The target was a protein from the archaeal order Methanomicrobiales, annotated as resembling CcmA, an integral membrane protein involved in determining cell shape. The chain used may represent only one domain of it.

Target sequence: MKVYRHGDTYIAPNGSFFDGNVKIDGNFIVPAETHVWGNMVVAGCLELGPGSTVGGSIEAASIVIGHDARIKGPVRVSETATICDNACLHSIRAGGDITLRPGVRIGDVNSAETIFVYGKVTSERLFGRAVKVYGI

The site was a stretch of beta strands and their connecting loops, carrying aromatic, aliphatic and charged side chains. The design set against it was a 64-residue minibinder with three helices.

Starting binder sequence: MSEEIKKILERVIERLEKLKEIYRESGYPESEDELQRILKDQLELMIASKFSHEEYEEVLKILN

Modelled complex:
């Protein structure tokens, strides 16, 4: 299993598969259709490519979850999160804003700031300083 | 195009150029065609993460 690096940014190549837990001391770029069986702990920003799966939980500073990704465990970020179209998550907690794009399916959503909901989103509870809903 | 959108797009372009260098310096990928596909996907993620829903639609129109 090979992970490329430059500076504080780590890159998983196309076709990567992680059969356990992943810990990255920096930013992590994960391409489309990447599968992680375990938990992820990323010190910086995690970018999870479209269609990727994570079997466990995710902890990061910030996160962008690509469309149609599936995360089975809870997600916790200290800053912001963007959850792209049709992604499926267990739950999310963020210290900053959370953006939910159309078609997202998720349980509880908790933001210390604003939750932006764009289009039709399926969720349990939304807890935020503000919740702003746009479109249908 | 609003001044706010222009400022955000400038940051996105700067980050895309930095990301291009990160990929090249890391040694991945070997193919320039594959790098361009990766950067297009990264651009879409950046736009999704940086713009509100309304701005996102406007920006997509500009880029198309």
């Amino acid at each position: 299993m090979k992970v490329y690096r430059h500076g504080d940014t780590y890159i998983a190549p196309n076709g990567s598969f992680f059969d356990g837990n992943v810990k990255i001391d920096g930013n992590f770029i994960v391409p489309a259709e990447t599968h992680v069986w375990g938990n992820m702990v990323v010190a910086g920003c995690l970018e999870l490519g479209p269609g990727s799966t994570v079997g466990g939980s995710i902890e990061a500073a910030s996160i962008v979850i690509g469309h149609d990704a599936r995360i089975k465990g809870p997600v916790r970020v200290s800053e912001t999160a963007t959850i792209c179209d049709n992604a499926c998550l267990h739950s999310i907690r963020a210290g900053g804003d959370i953006t939910l794009r159309p078609g997202v399916r998720i349980g509880d959503v908790n933001s210390a700031e604003t939750i932006f909901v764009y289009g039709k989103v399926t969720s349990e509870r939304l807890f935020g300083r503000a919740v702003k809903v746009y479109g249908i | 195009m609003s001044e706010e959108i222009k400022k955000i797009l400038e940051r996105v372009i700067e980050r895309l150029e930095k990301l291009k260098e990160i990929y090249r310096e890391s040694g991945y990928p070997e193919s320039e065609d594959e790098l361009q596909r990766i950067l297009k996907d990264q651009l879409e993620l950046m736009i999704a993460s940086k713009f509100s829903h309304e701005e996102y639609e406007e920006v997509l129109k500009i880029l198309n």

All structures here were computed, and each outcome is a prediction about binding that was never measured. Every variant was built on the best design up to that point, called the parent sequence, and compared with it.

At the start, the binder's first helix and following loop covered the target's Tyr4, His6, Thr9, Ile11 and Pro13. Its second helix reached the target's Asn14, Val64 and Thr82, and the beginning of its third helix met the target's Tyr118.

The G27W and H53D variant's predicted affinity sank below that of the parent sequence. The binder's Gly27, in the loop after the first helix, had only grazed the target's Tyr4, while His53 had rested against the target's Tyr118. The variant could not be placed reliably on the target, so its new contacts were unknown. Either a bulky ring in the loop or a charge replacing the ring at position 53 could have been responsible.

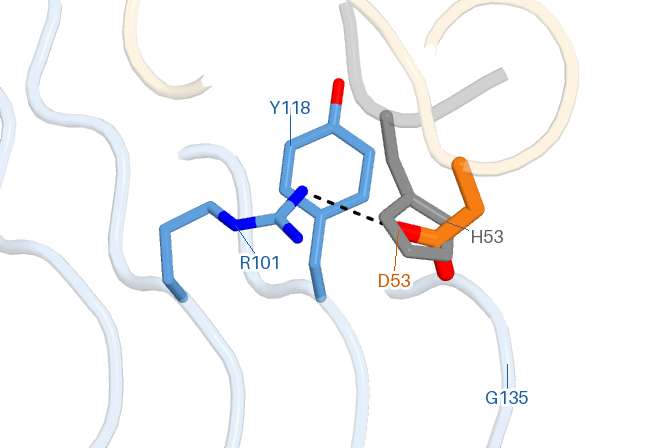
H53D is shown near the target's Arg101 and Tyr118, with the old side chain in gray, the new one in orange and target residues in blue. These views use one predicted model apiece and draw its polar contacts as dashes; some don't hold up in repeat predictions, and the text doesn't count them.

Predicted affinity after E34H and H53D stood below that of the parent sequence. Glu34, in the binder's second helix, had made a hydrogen bond to the target's Asn14, and His53 again gave up its ring. No dependable arrangement emerged. H53D was common to both setbacks, but it had a companion mutation each time, so its own cost remained uncertain.

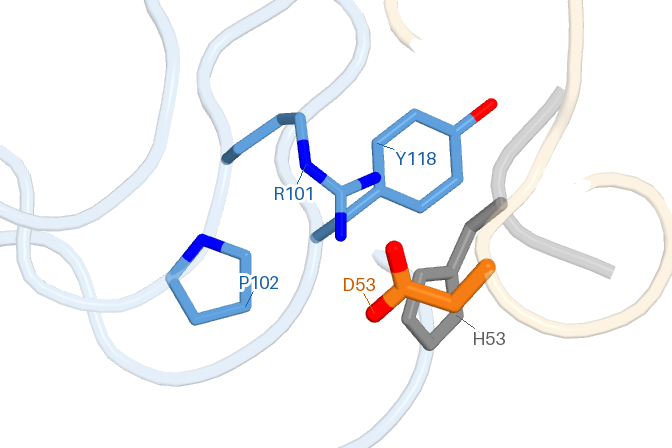
H53D appears with the target's Arg101, Pro102 and Tyr118, the variant being overlaid on the earlier design's pose.

The modelled interaction made by the G27R variant lost strength against the parent sequence. Gly27 had hardly any contact to lose, and the variant's position on the target was uncertain, so contacts did not explain the result. Glycine can adopt backbone angles that strain other residues, and the binder's loop may have needed that freedom.

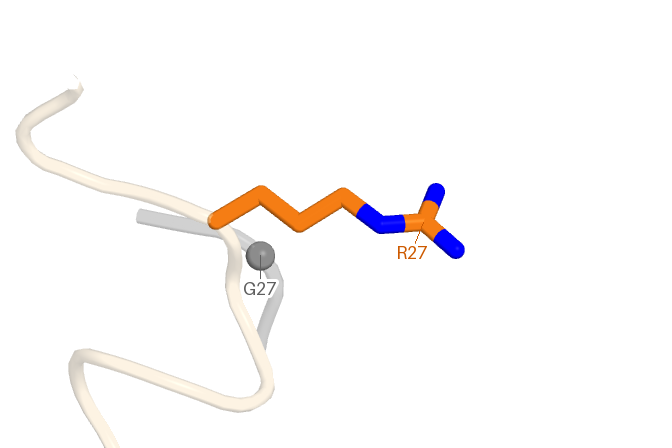
G27R is shown with no target residue near enough to be drawn.

For S26I, the prediction amounted to a neutral change. Ser26, at the end of the binder's first helix, had brushed the target's Tyr4, Arg5, His6 and Ile11. Isoleucine packed against Tyr4 and His6, and the binder's Glu25 switched from packing on His6 to hydrogen bonding with it. However, the binder's Ile22 lost the target's Thr9, and its Tyr28 lost the target's Ile11. Gains and losses apparently cancelled.

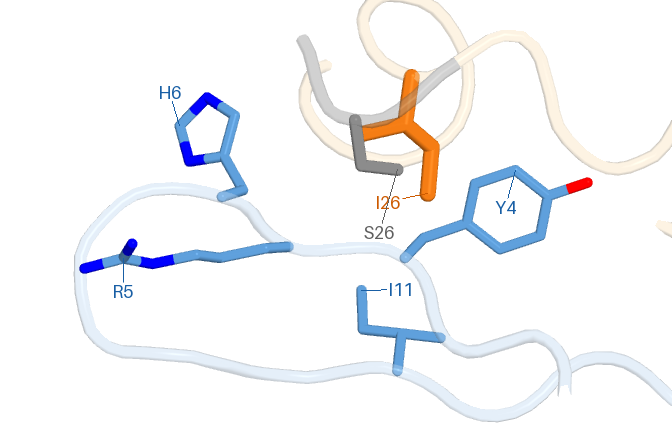
S26I is shown among the target's Tyr4, Arg5, His6 and Ile11.

With I22E in place, the target was predicted to be engaged far worse than by the parent sequence. Ile22, in the binder's first helix, had lain against the target's His6 and Thr9, and the glutamate variant had no trustworthy placement. Covering a carboxylate strips away its water, a cost that needs good polar partners to repay. This position therefore seemed to call for a nonpolar side chain.

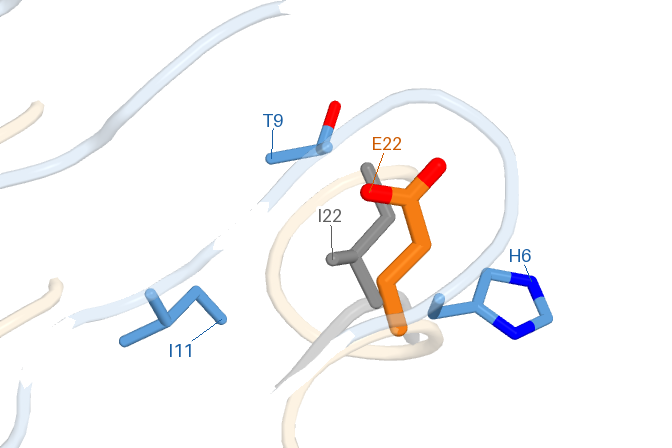
I22E is shown by the target's His6, Thr9 and Ile11, with the variant superimposed on the earlier design's pose.

The modelled affinity of the E25S and E34Y variant fell below the parent's. The binder's Glu25 had leaned on the target's His6, and Glu34 had hydrogen bonded to the target's Asn14. Serine may have been too short for the first contact, or tyrosine badly shaped for the second. With the complex unresolved, the two could not be separated.

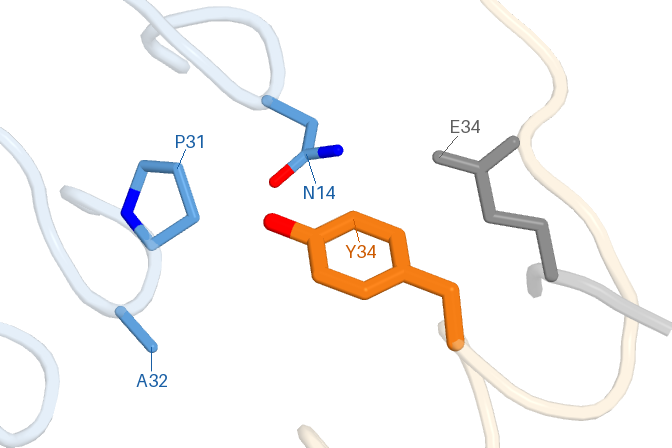
E34Y is shown beside the target's Asn14, Pro31 and Ala32.

Computed affinity after E25D and G27A stood lower than the parent's, and the binding geometry was left in doubt. Aspartate kept the charge of the binder's Glu25 but had less reach toward the target's His6, and it is also less suited to a helix. Alanine restricted the loop at Gly27. Either small change might have mattered.

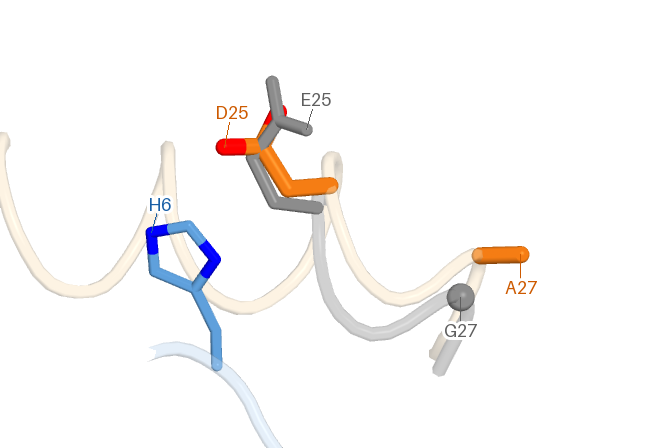
E25D and G27A are shown with the target's His6, after overlaying the variant on the earlier design's pose.

The interaction made by the E25D and Y56L variant was predicted to weaken relative to the parent sequence. Besides shortening the residue against the target's His6, this pair removed the ring of Tyr56, which lay in the binder's third helix in slight contact with the target's Arg101. No reliable new contacts could be read. Position 25 had been shortened in several unsuccessful variants, though never alone.

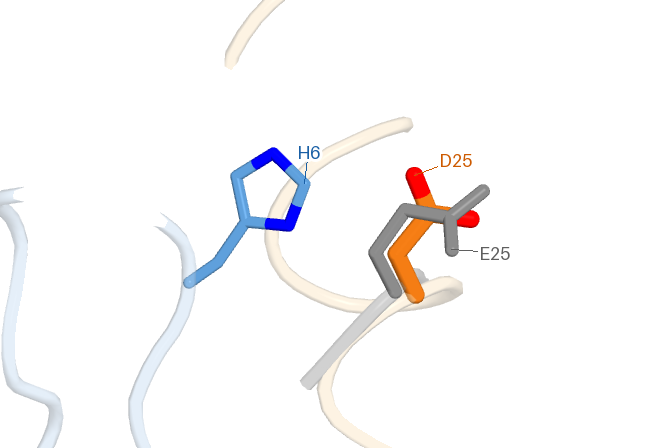
E25D is shown next to the target's His6.

In summary, H53N with Y56F gave a neutral change in predicted binding. The binder's residue 53 traded packing on the target's Tyr118 for a hydrogen bond to its Arg101. Phe56 settled against that arginine, whose flat guanidinium group suits an aromatic neighbor. Meanwhile the binder's Ser49 lost contact with the target's Val64. Histidine was thus replaceable, at least in this combination.

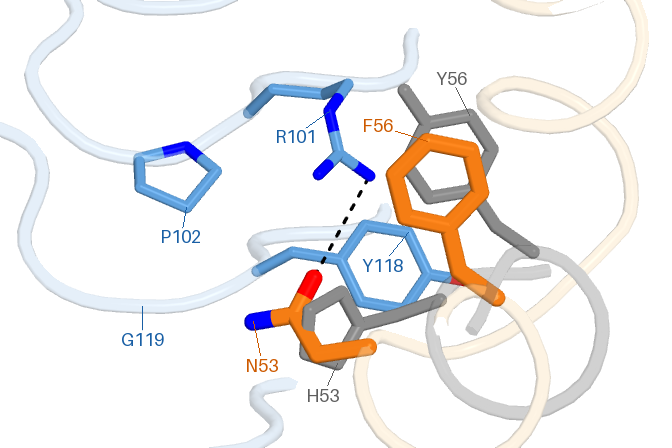
H53N and Y56F are shown with the target's Arg101, Pro102 and Tyr118.

With L45E and A48G in place, modelled engagement of the target was far poorer than with the parent sequence. In the binder's second helix, Leu45 had packed against the target's Val64, and Ala48 had lightly touched its Cys84 and Arg101. The variant found no convincing position. A charge facing valine was a plausible cause, but glycine could also have loosened the helix.

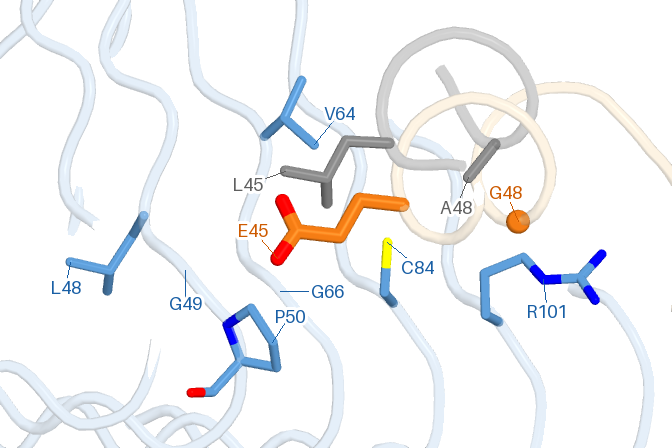
L45E and A48G are shown near the target's Pro50, Val64, Cys84 and Arg101.

The G27Q variant was predicted to have lower affinity than the parent sequence. Where the binder's glycine had skimmed the target's Tyr4, glutamine yielded no interpretable contacts. An uncharged side chain had now fared poorly, as arginine had, which pointed toward loop shape rather than charge as the explanation.

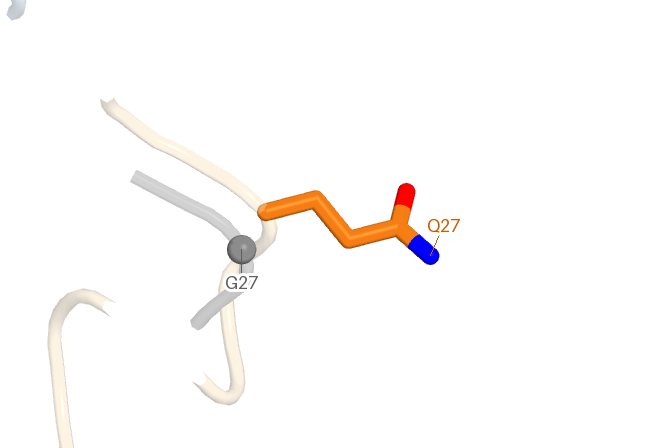
G27Q is shown without target residues, since none lies close enough.

Expected affinity after R15F stood beneath that of the parent sequence. Arg15, in the binder's first helix, had formed a salt bridge with the target's Glu47. Phenylalanine offers neither a positive charge nor a hydrogen bond donor. Although the variant's placement was uncertain, losing that pairing was the simplest explanation.

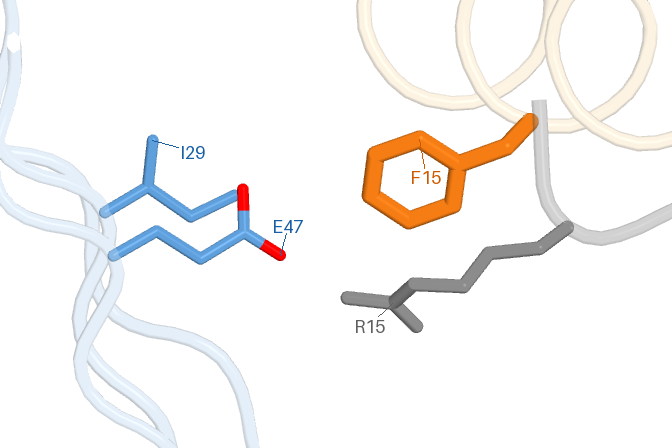
R15F is shown with the target's Ile29 and Glu47.

The computed interaction of the S26Y variant lost strength against the parent sequence. The binder's serine had sat just at the edge of contact with the target's Tyr4, Arg5, His6 and Ile11, and the tyrosine variant could not be positioned with confidence. Since isoleucine had been tolerated, the space perhaps admitted a moderate side chain but not a long, rigid ring.

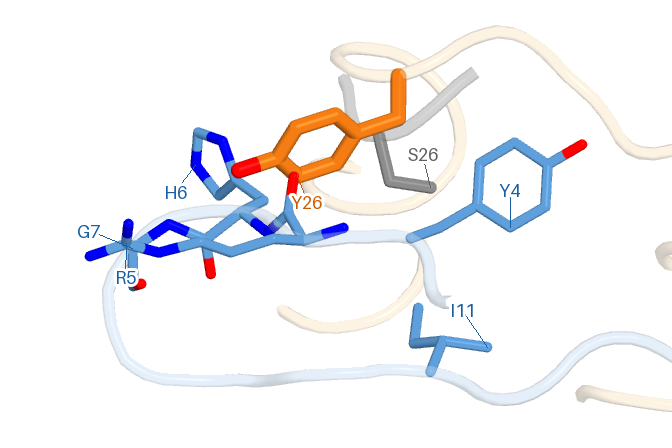
S26Y is shown by the target's Tyr4, Arg5, His6 and Ile11, with the variant laid over the earlier design's pose.

The prediction for I22V with G27P was a setback. Valine shortened the binder side chain that had covered the target's His6 and Thr9, while proline replaced the most flexible residue with the most constrained. The resulting complex was uncertain. Because other replacements of Gly27 had been harmful alone, little could be concluded about valine.

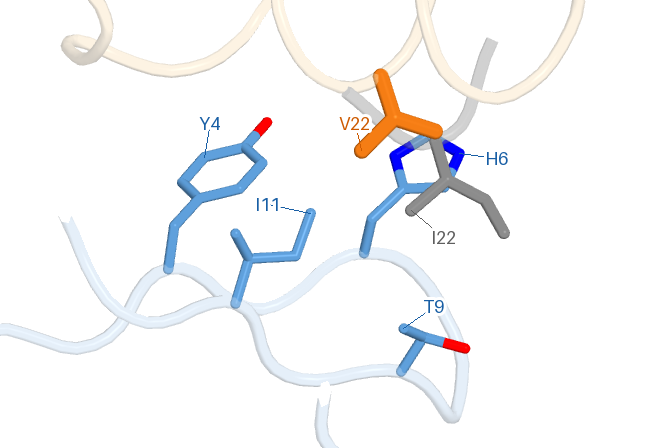
I22V is shown facing the target's Tyr4, His6, Thr9 and Ile11.

With L19I and I22M in place, the target was predicted to be engaged better than by the parent sequence. In the binder's first helix, Ile19 packed against the target's Ile29, which leucine had scarcely reached. Met22 kept the contacts with the target's His6 and Thr9 and extended to Ile11, as a longer, flexible nonpolar chain can.

Neighboring binder residues adjusted too. Tyr23 gained a hydrogen bond to the backbone of the target's Ala12, and Glu25 left His6 to pack against and hydrogen bond with Tyr4. Tyr28 lost its hydrogen bond to the backbone of the target's Asn14. Closer nonpolar packing likely helped, although neither mutation could be credited alone. Both were carried into the new parent sequence.

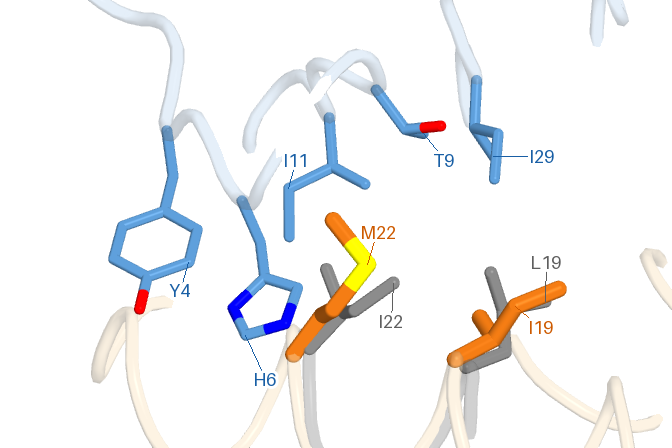
L19I and I22M are shown with the target's Tyr4, His6, Thr9, Ile11 and Ile29, the old binder being overlaid on the new pose.

The Y28F variant's computed affinity rose above that of this parent sequence. In the binder's loop, Tyr28 had hydrogen bonded to the backbone of the target's Lys2 and Tyr4 and packed against Tyr4, Ala12 and Pro13. Phenylalanine gave up those bonds, kept the packing and added contact with Lys2, Val3 and Ile11. A hydroxyl's bonds at an interface must replace those it had with water, and here a better-seated ring was apparently worth more. Y28F joined the parent sequence.

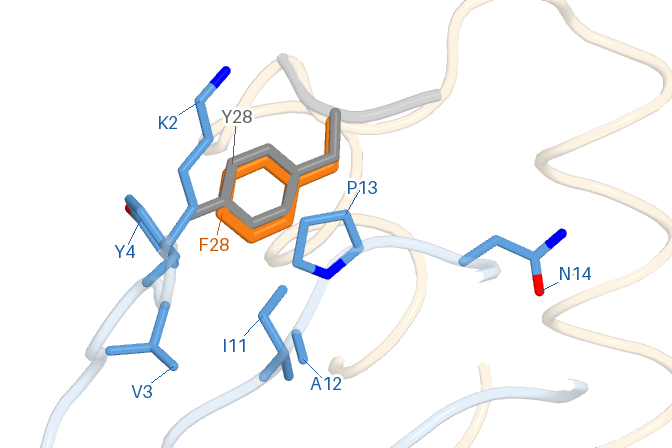
Y28F is shown among the target's Lys2, Val3, Tyr4, Ile11, Ala12, Pro13 and Asn14.

Predicted affinity after P29A and M46Q stood above that of the parent sequence. Met46, in the binder's second helix, had made no steady contact, whereas Gln46 hydrogen bonded to the target's Glu47, an acid well suited to an amide donor. Neither proline nor alanine at loop position 29 held a lasting contact with the target. Next door, however, the binder's Phe28 gained a backbone-to-backbone hydrogen bond with the target's Asn14, while Glu34 stopped packing against that residue. Removing proline may have let the loop adjust, but the two mutations were not tested apart. Both were kept.

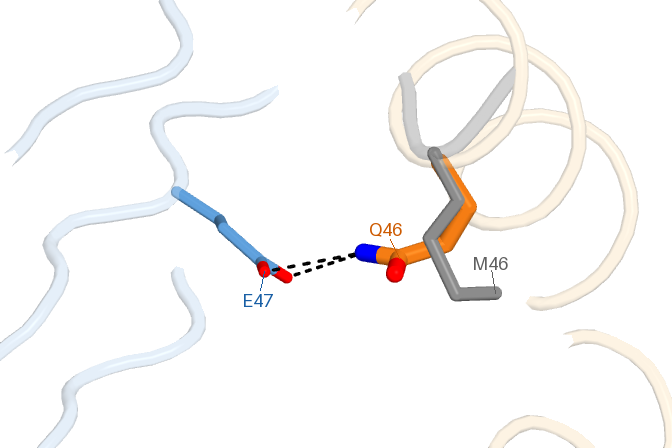
M46Q is shown with the target's Glu47.

This variant was the best overall, carrying L19I, I22M, Y28F, P29A and M46Q. It was predicted to bind far better than the starting design, and its interface was modelled with confidence.

Final binder sequence: MSEEIKKILERVIERLEKIKEMYRESGFAESEDELQRILKDQLELQIASKFSHEEYEEVLKILN

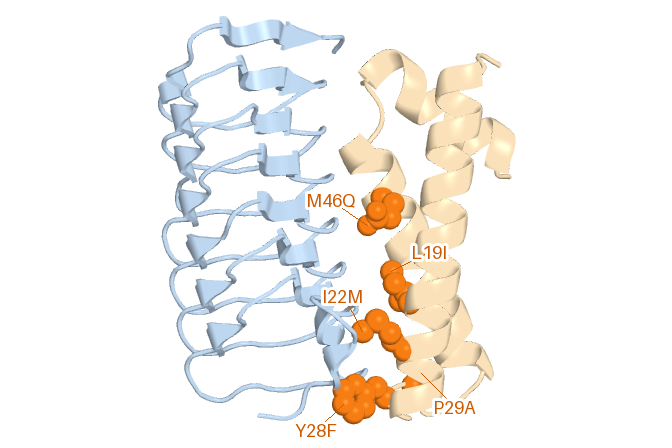
The whole final complex is shown with the target in pale blue, the binder in pale orange and the side chains that differ from the start as orange spheres.

Taken together, the predictions favored nonpolar coverage of the target's Tyr4, Ile11 and their neighbors, supplied by phenylalanine at binder position 28 and methionine at 22, with Tyr23 alongside. Aliphatic residues at binder positions 19 and 45 covered the target's Ile29 and Val64. The target's Glu47 was best served by a positive charge at position 15, joined in the best design by an amide at 46. The binder's Glu25 and Glu34 supplied hydrogen bonds to the target's Tyr4 and Asn14. In the third helix, His53 met the target's Tyr118 while Tyr56 and Glu57 met its Arg101, and this region tolerated some exchange.

The predictions disfavored an acid at binder position 22, tyrosine at 26, loss of the arginine at 15 and every tested replacement of Gly27. On the weaker evidence of paired mutations, they also argued against acids at 45 and 53, glycine at 48, and shortening Glu25 or replacing Glu34.